# Mutational analysis of a minibinder against a mucin-16-like protein

The target is a mucin-16-like protein from Hemiscylliidae, possibly a single domain of it.

Target sequence: MSQDHETANRSLFAEISLSITPVVTTTQTPNVADKPIEFNVTFIITNLMFTQSLQDSSSLLHNSTSDIISKQLTALFNKSEINETFLHCQVISFSVANVANTSVYSLCKFRNDSTQDVDRVTVYHEFRDNTNNISTLGIYSLDNNSLYVNGYHETTPLP

Starting minibinder sequence: NDVEKLLKEMAEFMKEFEEIMKENKDDPKAIKQILKAFAINFKPMLPILFKLMAEEIEEKKKSSQ

Backbone model:
């Protein structure tokens, strides 16, 4: 995911990296001069079949499914304890996990607000707490051991 | 047009679904999971199809008066 990407897209990743780097340096309140803080949120949906149409970002299926999941992720964090800093989530891509499971790669953005300390552990826990312990997201069923937030992962679900 | 594009994508999805079912025919847990996933994958396409069809009908009315 983070470092096992194909090398053919290195120049694109470098350009994206330059766009993202300023997020770390901002201390101002939201929506003014500072870039938002971004978190990679990845998880597996167990009742969404991975297909080439879903992989193809130009297809109506990809775009409609992406929009639905993005709205559900956005609603999730808007109901969370960190909603005051939350901006939105956007699904970026889908990939295969296994036979009927789809891995979702998304970006979730938060205001760079020095008065609230939002980090990957907090985002992970708010996702967990607002998805019935990583079990459901709207109509989608989740693999409860598949959530990563900027690489952070908890291998032991709550009893 | 957009309706035809969506219908083609739905047909391609149905073919992929059929192929995945064939690849897993000997795994009952996988088959059950694939059948449940089919409904979830397909569900958002119908409202989009109907919306696109309604827009096409509206445009035809404007063109033909």
């Amino acid at each position: 995911m983070s470092q096992d990407h194909e090398t053919a897209n290195r120049s694109l990743f470098a350009e994206i990296s330059l766009s993202i780097t300023p997020v770390v340096t901002t201390t101002q309140t939201p929506n003014v001069a500072d870039k938002p803080i971004e978190f990679n949120v990845t998880f597996i949906i167990t009742n969404l079949m991975f297909t080439q149409s879903l992989q193809d970002s130009s297809s109506l299926l990809h775009n409609s499914t992406s929009d639905i999941i993005s709205k559900q992720l956005t609603a999730l964090f808007n109901k969370s304890e960190i909603n005051e800093t939350f901006l939105h989530c956007q699904v970026i891509s889908f990939s295969v996990a296994n036979v009927a499971n789809t891995s979702v790669y998304s970006l979730c953005k938060f205001r760079n607000d020095s008065t609230q300390d939002v980090d990957r552990v907090t985002v992970y826990h708010e996702f967990r707490d607002n998805t019935n312990n990583i079990s459901t997201l709207g109509i989608y069923s989740l693999d409860n051991n598949s959530l990563y937030v900027n690489g952070y992962h908890e291998t032991t679900p709550l009893p | 047009n957009d309706v035809e594009k969506l219908l083609k994508e739905m047909a391609e999805f149905m073919k992929e679904f059929e192929e995945i079912m064939k690849e897993n025919k000997d795994d009952p847990k996988a088959i059950k999971q694939i059948l449940k996933a089919f409904a979830i994958n397909f569900k958002p396409m119908l409202p989009i199809l109907f919306k696109l069809m309604a827009e096409e009908i509206e445009e035809k009315k404007k063109s033909s008066q």

All structures and changes in binding described here are computational predictions, and none has been checked by measurement.

## 1. E9D

E9D, in the first helix of the binder, is predicted to be tolerated, with no clear change from the parent. The original glutamate lies against target S59 and L60 and forms hydrogen bonds to the backbone of L60 and L61, where a target loop gives way to a helix. Aspartate, shorter by one methylene, retains the S59 contact and the bond to L60, but loses the bond to L61 and its packing against L60.

Elsewhere, binder E16 gains hydrogen bonds to the side chain and backbone of target S53, and binder P44 meets target T65. The retained carboxylate probably preserves the main interaction, and the added contacts may offset its shorter reach. The parent is unchanged.

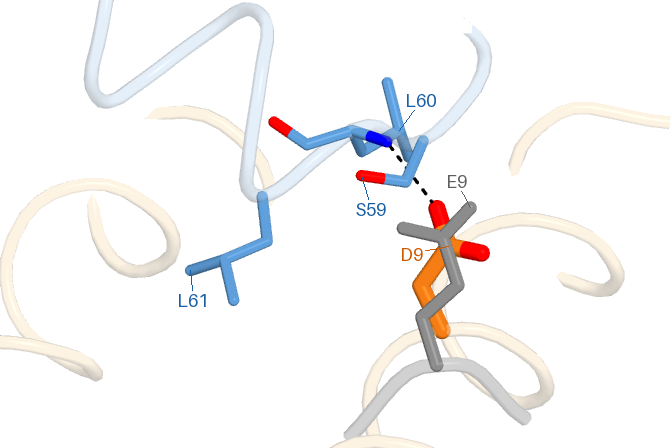
E9D beside target S59, L60 and L61, with the old side chain in gray, the new one in orange and target residues in blue, as in all close-ups. These views use one predicted model apiece and draw its polar contacts as dashes; the text counts only contacts that most of the models share.

## 2. E9Y

The E9Y variant is less likely to bind than the parent, by the model. It cannot be placed reliably on the target, so the contacts of the tyrosine are unknown. The mutation replaces the carboxylate that engages the backbone of target L60 and L61 with a large, neutral ring. Backbone amides near the start of a helix are good partners for an acidic group, and tyrosine is unlikely to reproduce that arrangement. E9 is retained.

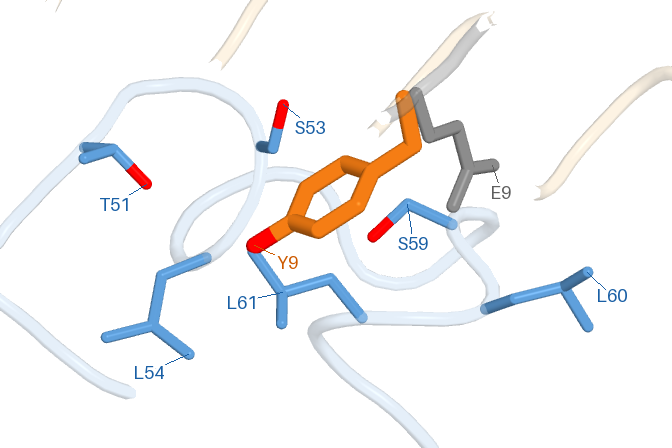
E9Y superimposed on the parent's pose, with target T51, S53, L54, S59, L60 and L61.

## 3. I48W

In the second helix of the binder, I48W is predicted to be tolerated, leaving the variant about level with the parent. Isoleucine rests against S64 in a target helix, whereas the larger tryptophan contacts target L60 instead. Binder F13 also gains a contact with target L61, binder I40 gains one with target L48, and binder E16 forms a hydrogen bond to target S53.

At the other end of the second helix, binder Q33 loses its contact with target A100 and its hydrogen bond to N101, and binder I34 separates from target V99. The indole thus appears to be accommodated, with gains in one region balanced by losses in another. The mutation is not carried forward.

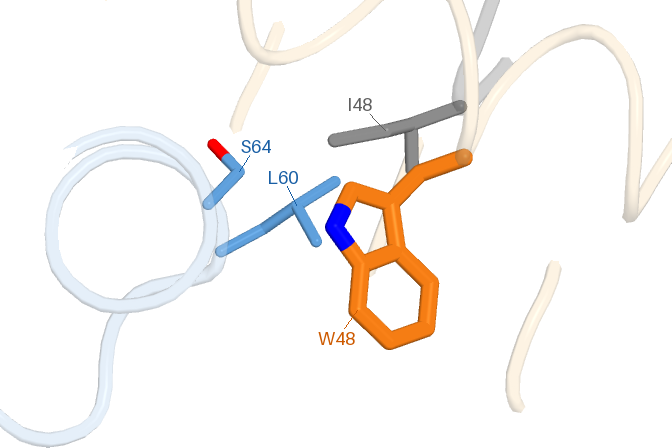
I48W shown with target L60 and S64.

## 4. F13Y

F13Y underperforms the parent in silico. Binder F13, one helical turn beyond E9, sets its ring against M49 and T51 in a target loop, and the tyrosine variant yields no dependable binding geometry. The two side chains differ only by a hydroxyl group. A plausible explanation is that this group either crowds the site or becomes buried without a hydrogen-bond partner, a cost that phenylalanine avoids. The parent keeps F13.

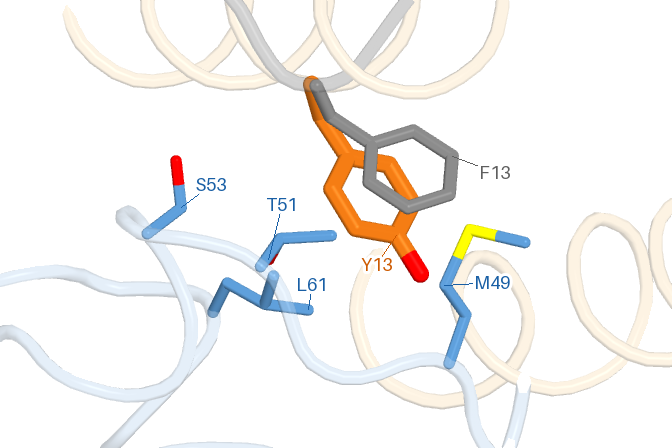
F13Y shown with target M49, T51, S53 and L61.

## 5. E9L

E9L is predicted to be strongly damaging. The model finds no convincing placement for this variant. Leucine might seem a suitable neighbor for target L60 and L61, but the glutamate's hydrogen bonds are to the backbone of these residues, and a hydrocarbon side chain cannot replace them. Together with the aspartate and tyrosine results, this suggests that binder position 9 depends more on its carboxylate than on nonpolar surface. The mutation is discarded.

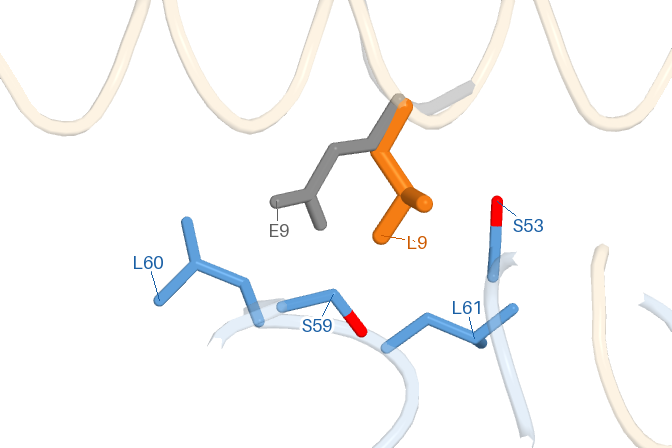
E9L overlaid on the parent's pose, with target S53, S59, L60 and L61.

## 6. I40M

With I40M, the binder is less likely to bind, by the model. I40 sits in the second helix and touches target N47, I139 and Y140, bridging loops that are far apart in the target sequence. The position of the methionine variant on the target is uncertain. Methionine is also hydrophobic, but it is longer, unbranched and more flexible, so it may fill this junction less well than the compact isoleucine. The parent is retained.

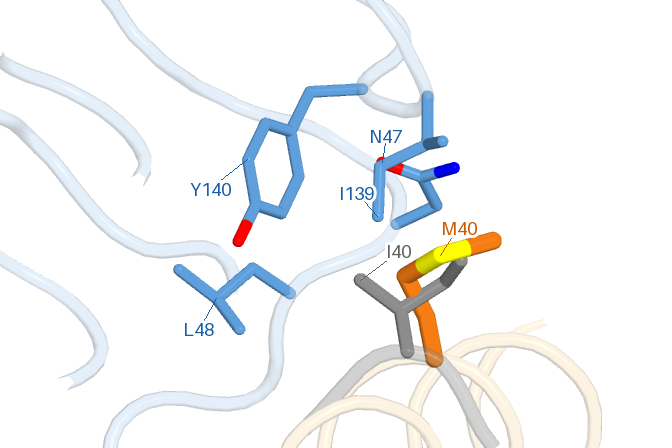
I40M shown with target N47, L48, I139 and Y140.

## 7. I40L

The conservative mutation I40L also underperforms in silico. Again, no reliable complex emerges to show what becomes of the contacts with target N47, I139 and Y140. Leucine has the same volume as isoleucine but branches one carbon farther from the backbone. Since neither leucine nor methionine substitutes successfully, hydrophobicity alone seems insufficient here, and the site may favor the β-branched shape of isoleucine. I40 stays in place.

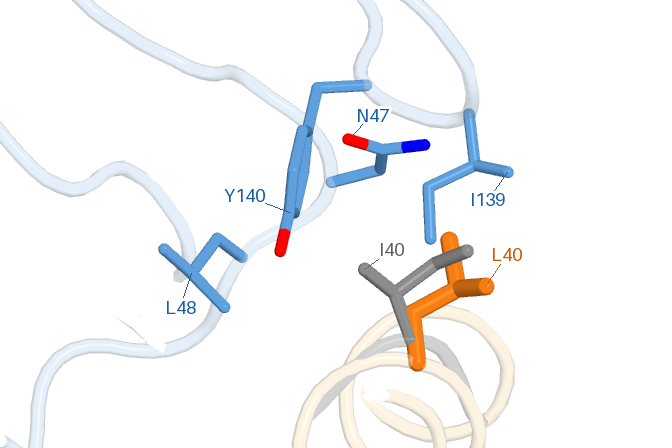
I40L superimposed on the parent's pose, with target N47, L48, I139 and Y140.

## 8. E16D

E16D, in the first helix of the binder, is predicted to be damaging. The parent's glutamate lies along target T51 and Q52 and forms a hydrogen bond to the Q52 backbone, while the variant has no well-defined pose. Aspartate preserves the charge but draws the carboxylate closer to the binder helix, possibly out of range of that backbone. The same shortening is tolerated at position 9, which shows that its effect depends on the local geometry. The parent keeps E16.

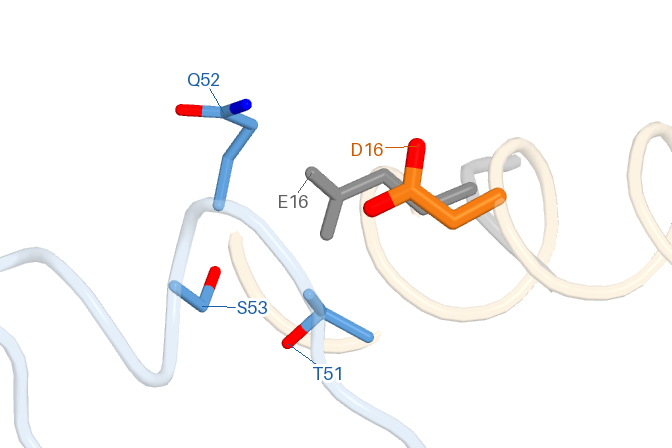
E16D shown with target T51, Q52 and S53.

## 9. E16N

The model rates E16N as less likely to bind than the parent. It does not settle on a trustworthy arrangement for this complex. Asparagine can donate and accept hydrogen bonds, but it is as short as aspartate and carries no charge. The shared feature of the two mutations is lost length, so an inability to reach target Q52 is the simplest inference. Whether the charge also matters cannot be separated from these results. E16N is not kept.

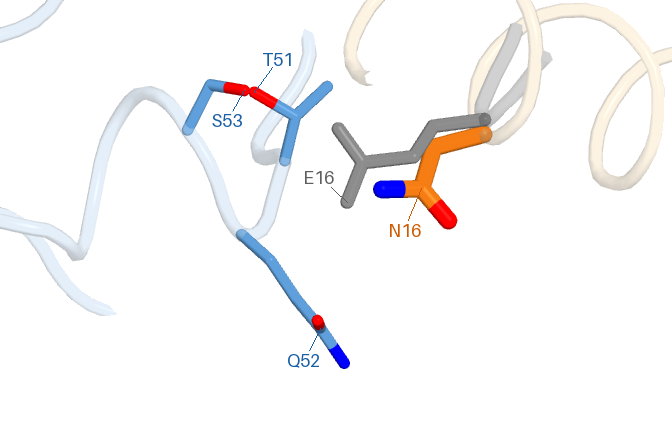
E16N overlaid on the parent's pose, with target T51, Q52 and S53.

## 10. K22E

K22E outperforms the parent in silico. Binder position 22 lies late in the first helix, and neither lysine nor glutamate makes a persistent contact with the target there, so the interface contacts do not explain the gain. Reversing the charge could alter the binder's overall electrostatics or the interactions within its own fold, although neither possibility is established. The K22E variant becomes the parent.

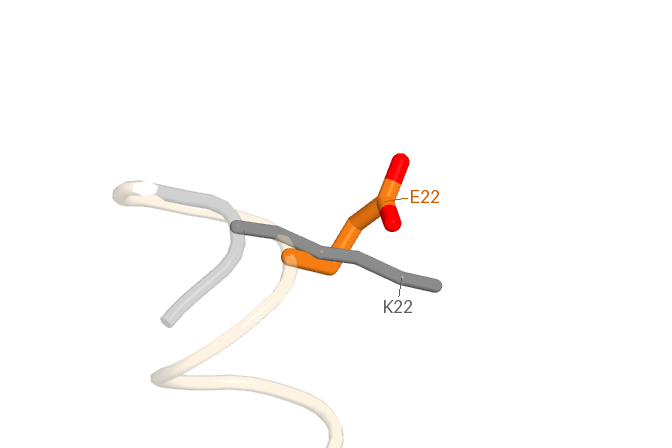
K22E, with no target residue near enough to be drawn.

## 11. P44I

On the K22E parent, P44I is predicted to be tolerated, with no net advantage. Proline, in the second helix of the binder, contacts target S64 and I68. Isoleucine keeps I68, gives up S64 and extends to target I139 and Y140, and the binder shifts on the target.

In the shifted pose, binder L6 and E9 both gain packing against target L61, while binder I40 loses target I139 and binder N41 loses target L48. The new side chain suits its largely nonpolar surroundings, but it appears to take over part of the role of I40, redistributing the contacts with little overall effect. P44 is retained.

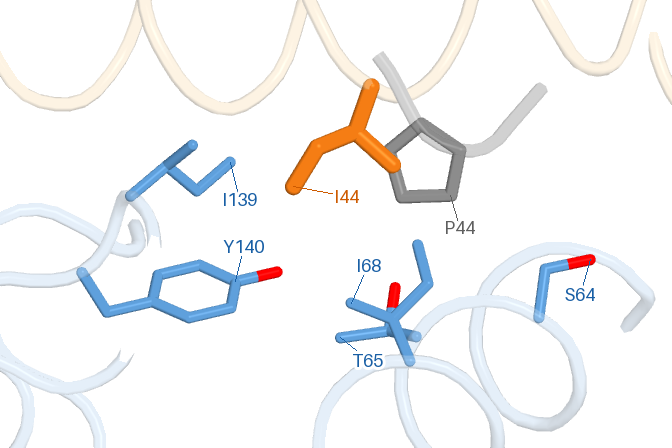
P44I shown with target S64, T65, I68, I139 and Y140.

## 12. I20W

I20W makes the binder much less likely to bind, by the model. Binder I20, in the first helix, rests against target M49, a residue also contacted by binder F13, A37 and N41 in the starting design. No credible pose is obtained with tryptophan. Because both binder helices converge on this methionine, there is probably little room for an indole, which could displace M49 or push the helices apart. The parent keeps I20.

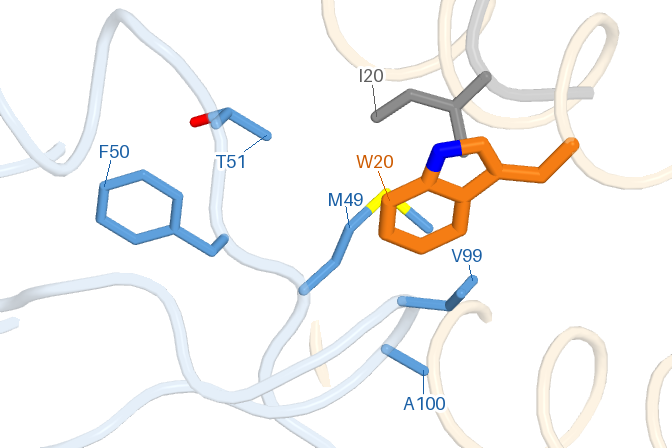
I20W shown with target M49, F50, T51, V99 and A100.

## 13. P47A

P47A is predicted to be damaging. Binder P47 has no lasting contact with the target, yet the alanine variant cannot be positioned with confidence, so the loss of a direct interaction does not account for the result. Alanine normally favors a regular helix, whereas proline tends to bend one. P47 may therefore help shape the part of the second helix that presents P44, M45 and I48 to the target. The proline is retained.

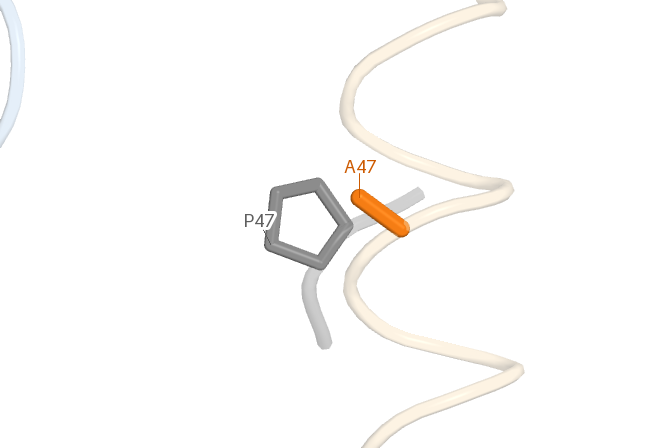
P47A superimposed on the parent's pose, with no target residue close enough to be shown.

## 14. K43S

The model predicts K43S to be advantageous. Binder position 43 lies in the second helix at the edge of the interface, where both lysine and serine only graze target I139. The contacts therefore offer no clear explanation. Removing a long, charged side chain beside a hydrophobic residue may help, as may the reduction in positive charge, which this mutation shares with K22E. The new parent carries K22E+K43S.

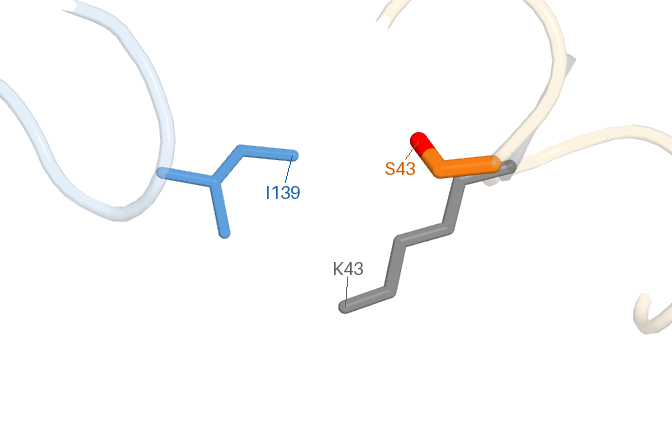
K43S shown with target I139.

## 15. E16D

Introduced into the K22E+K43S parent, E16D underperforms by a wide margin in silico. Binder E16 still contacts target T51 and Q52 and bonds to the Q52 backbone in this parent, and the aspartate variant again lacks a reliable pose. The two adopted mutations do not compensate for the shorter side chain. Agreement across both backgrounds supports the inference that this position needs the reach of glutamate, and E16 is kept.

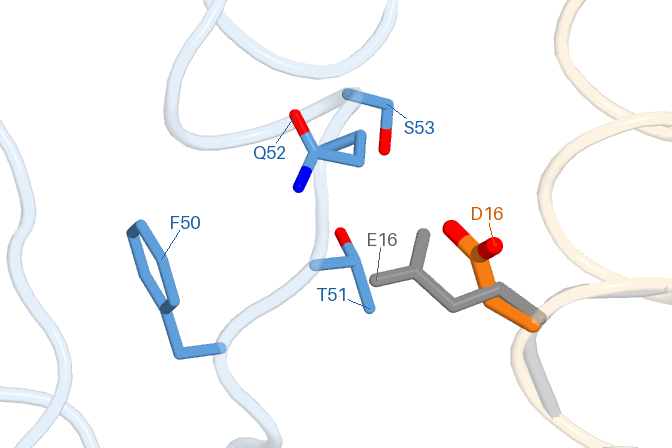
E16D overlaid on the pose of the K22E+K43S parent, with target F50, T51, Q52 and S53.

## 16. E9R

For E9R, the predicted effect is severely damaging. In the current parent, binder E9 lies against target S59, L60 and L61 and retains its hydrogen bonds to the L60 and L61 backbone. The arginine variant gives no interpretable placement. Arginine is longer, positively charged and a hydrogen-bond donor, making it a poor partner for backbone amides that likely require an acceptor. Of the replacements at this position, only aspartate preserves the carboxylate, and only aspartate is tolerated. The parent is unchanged.

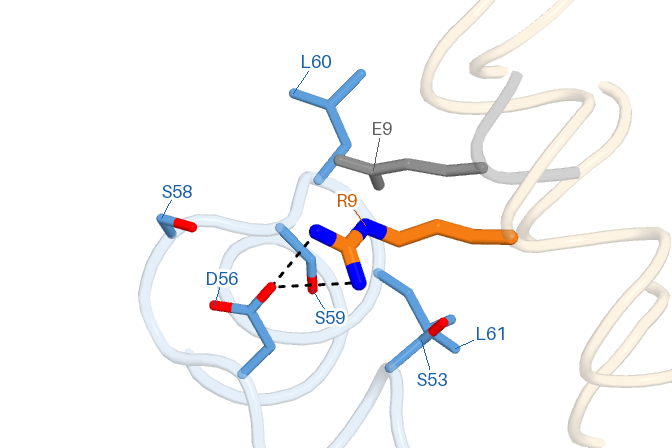
E9R shown with target S53, D56, S58, S59, L60 and L61.

## 17. I48L

I48L makes the binder far more likely to bind, by the model. The parent's isoleucine sits against target S64, while leucine makes only glancing contact with L60 and S64. Elsewhere, binder Q33 gains a hydrogen bond to the backbone of target V99, and binder F17 loses its contact with target M49.

These modest changes do not readily explain so large a gain. Leucine is more favorable in a helix than isoleucine and may let the second helix sit better against the target. More contact area at this position is unlikely to be the cause, since tryptophan reaches L60 without benefit on the starting design. I48L is carried forward.

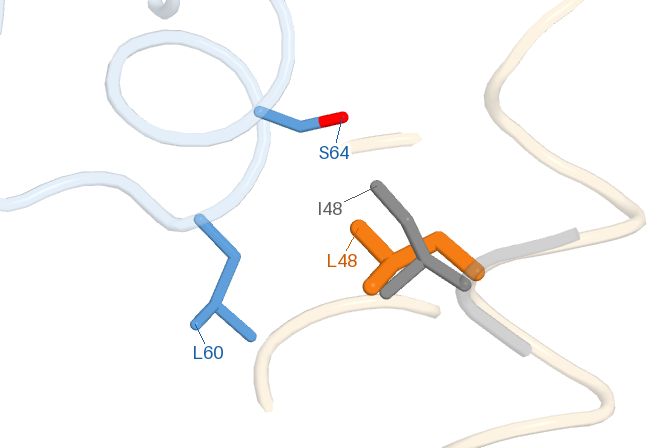
I48L shown with target L60 and S64.

## Final design and target preferences

The best design is K22E+K43S+I48L. It greatly outperforms the starting minibinder in silico, and its interface is predicted with confidence.

Final minibinder sequence: NDVEKLLKEMAEFMKEFEEIMEENKDDPKAIKQILKAFAINFSPMLPLLFKLMAEEIEEKKKSSQ

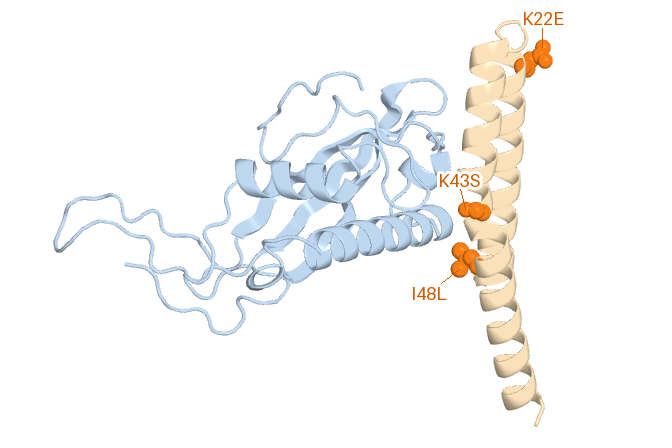
The final complex, with the target in pale blue, the binder in pale orange and the side chains that differ from the starting design as orange spheres.

The predictions favor a first helix with an acidic residue at binder position 9 to meet the backbone of target L60 and L61, and a full-length glutamate at position 16 to reach the backbone of target Q52. Around target M49 and T51, they favor phenylalanine at binder position 13 and isoleucine at position 20. In the second helix, isoleucine is preferred at position 40, against target N47, I139 and Y140, while position 44 accepts proline or isoleucine beside target I68.

Other contacts in the final model are untested by mutation. Binder K5, L6 and M45 surround the target S58 to L61 segment, binder A37 and N41 meet the M49 loop, and binder Q33 and I34 engage target V99 to N101.

The predicted gains come from positions with little or no direct contact: glutamate at 22, serine at 43 and leucine at 48. The predictions argue against tyrosine, leucine or arginine at 9, an added hydroxyl at 13, shorter side chains at 16, tryptophan at 20, methionine or leucine at 40, and alanine in place of P47. Overall, they favor preserving the backbone hydrogen bonds and the shapes of the central nonpolar side chains while refining the periphery.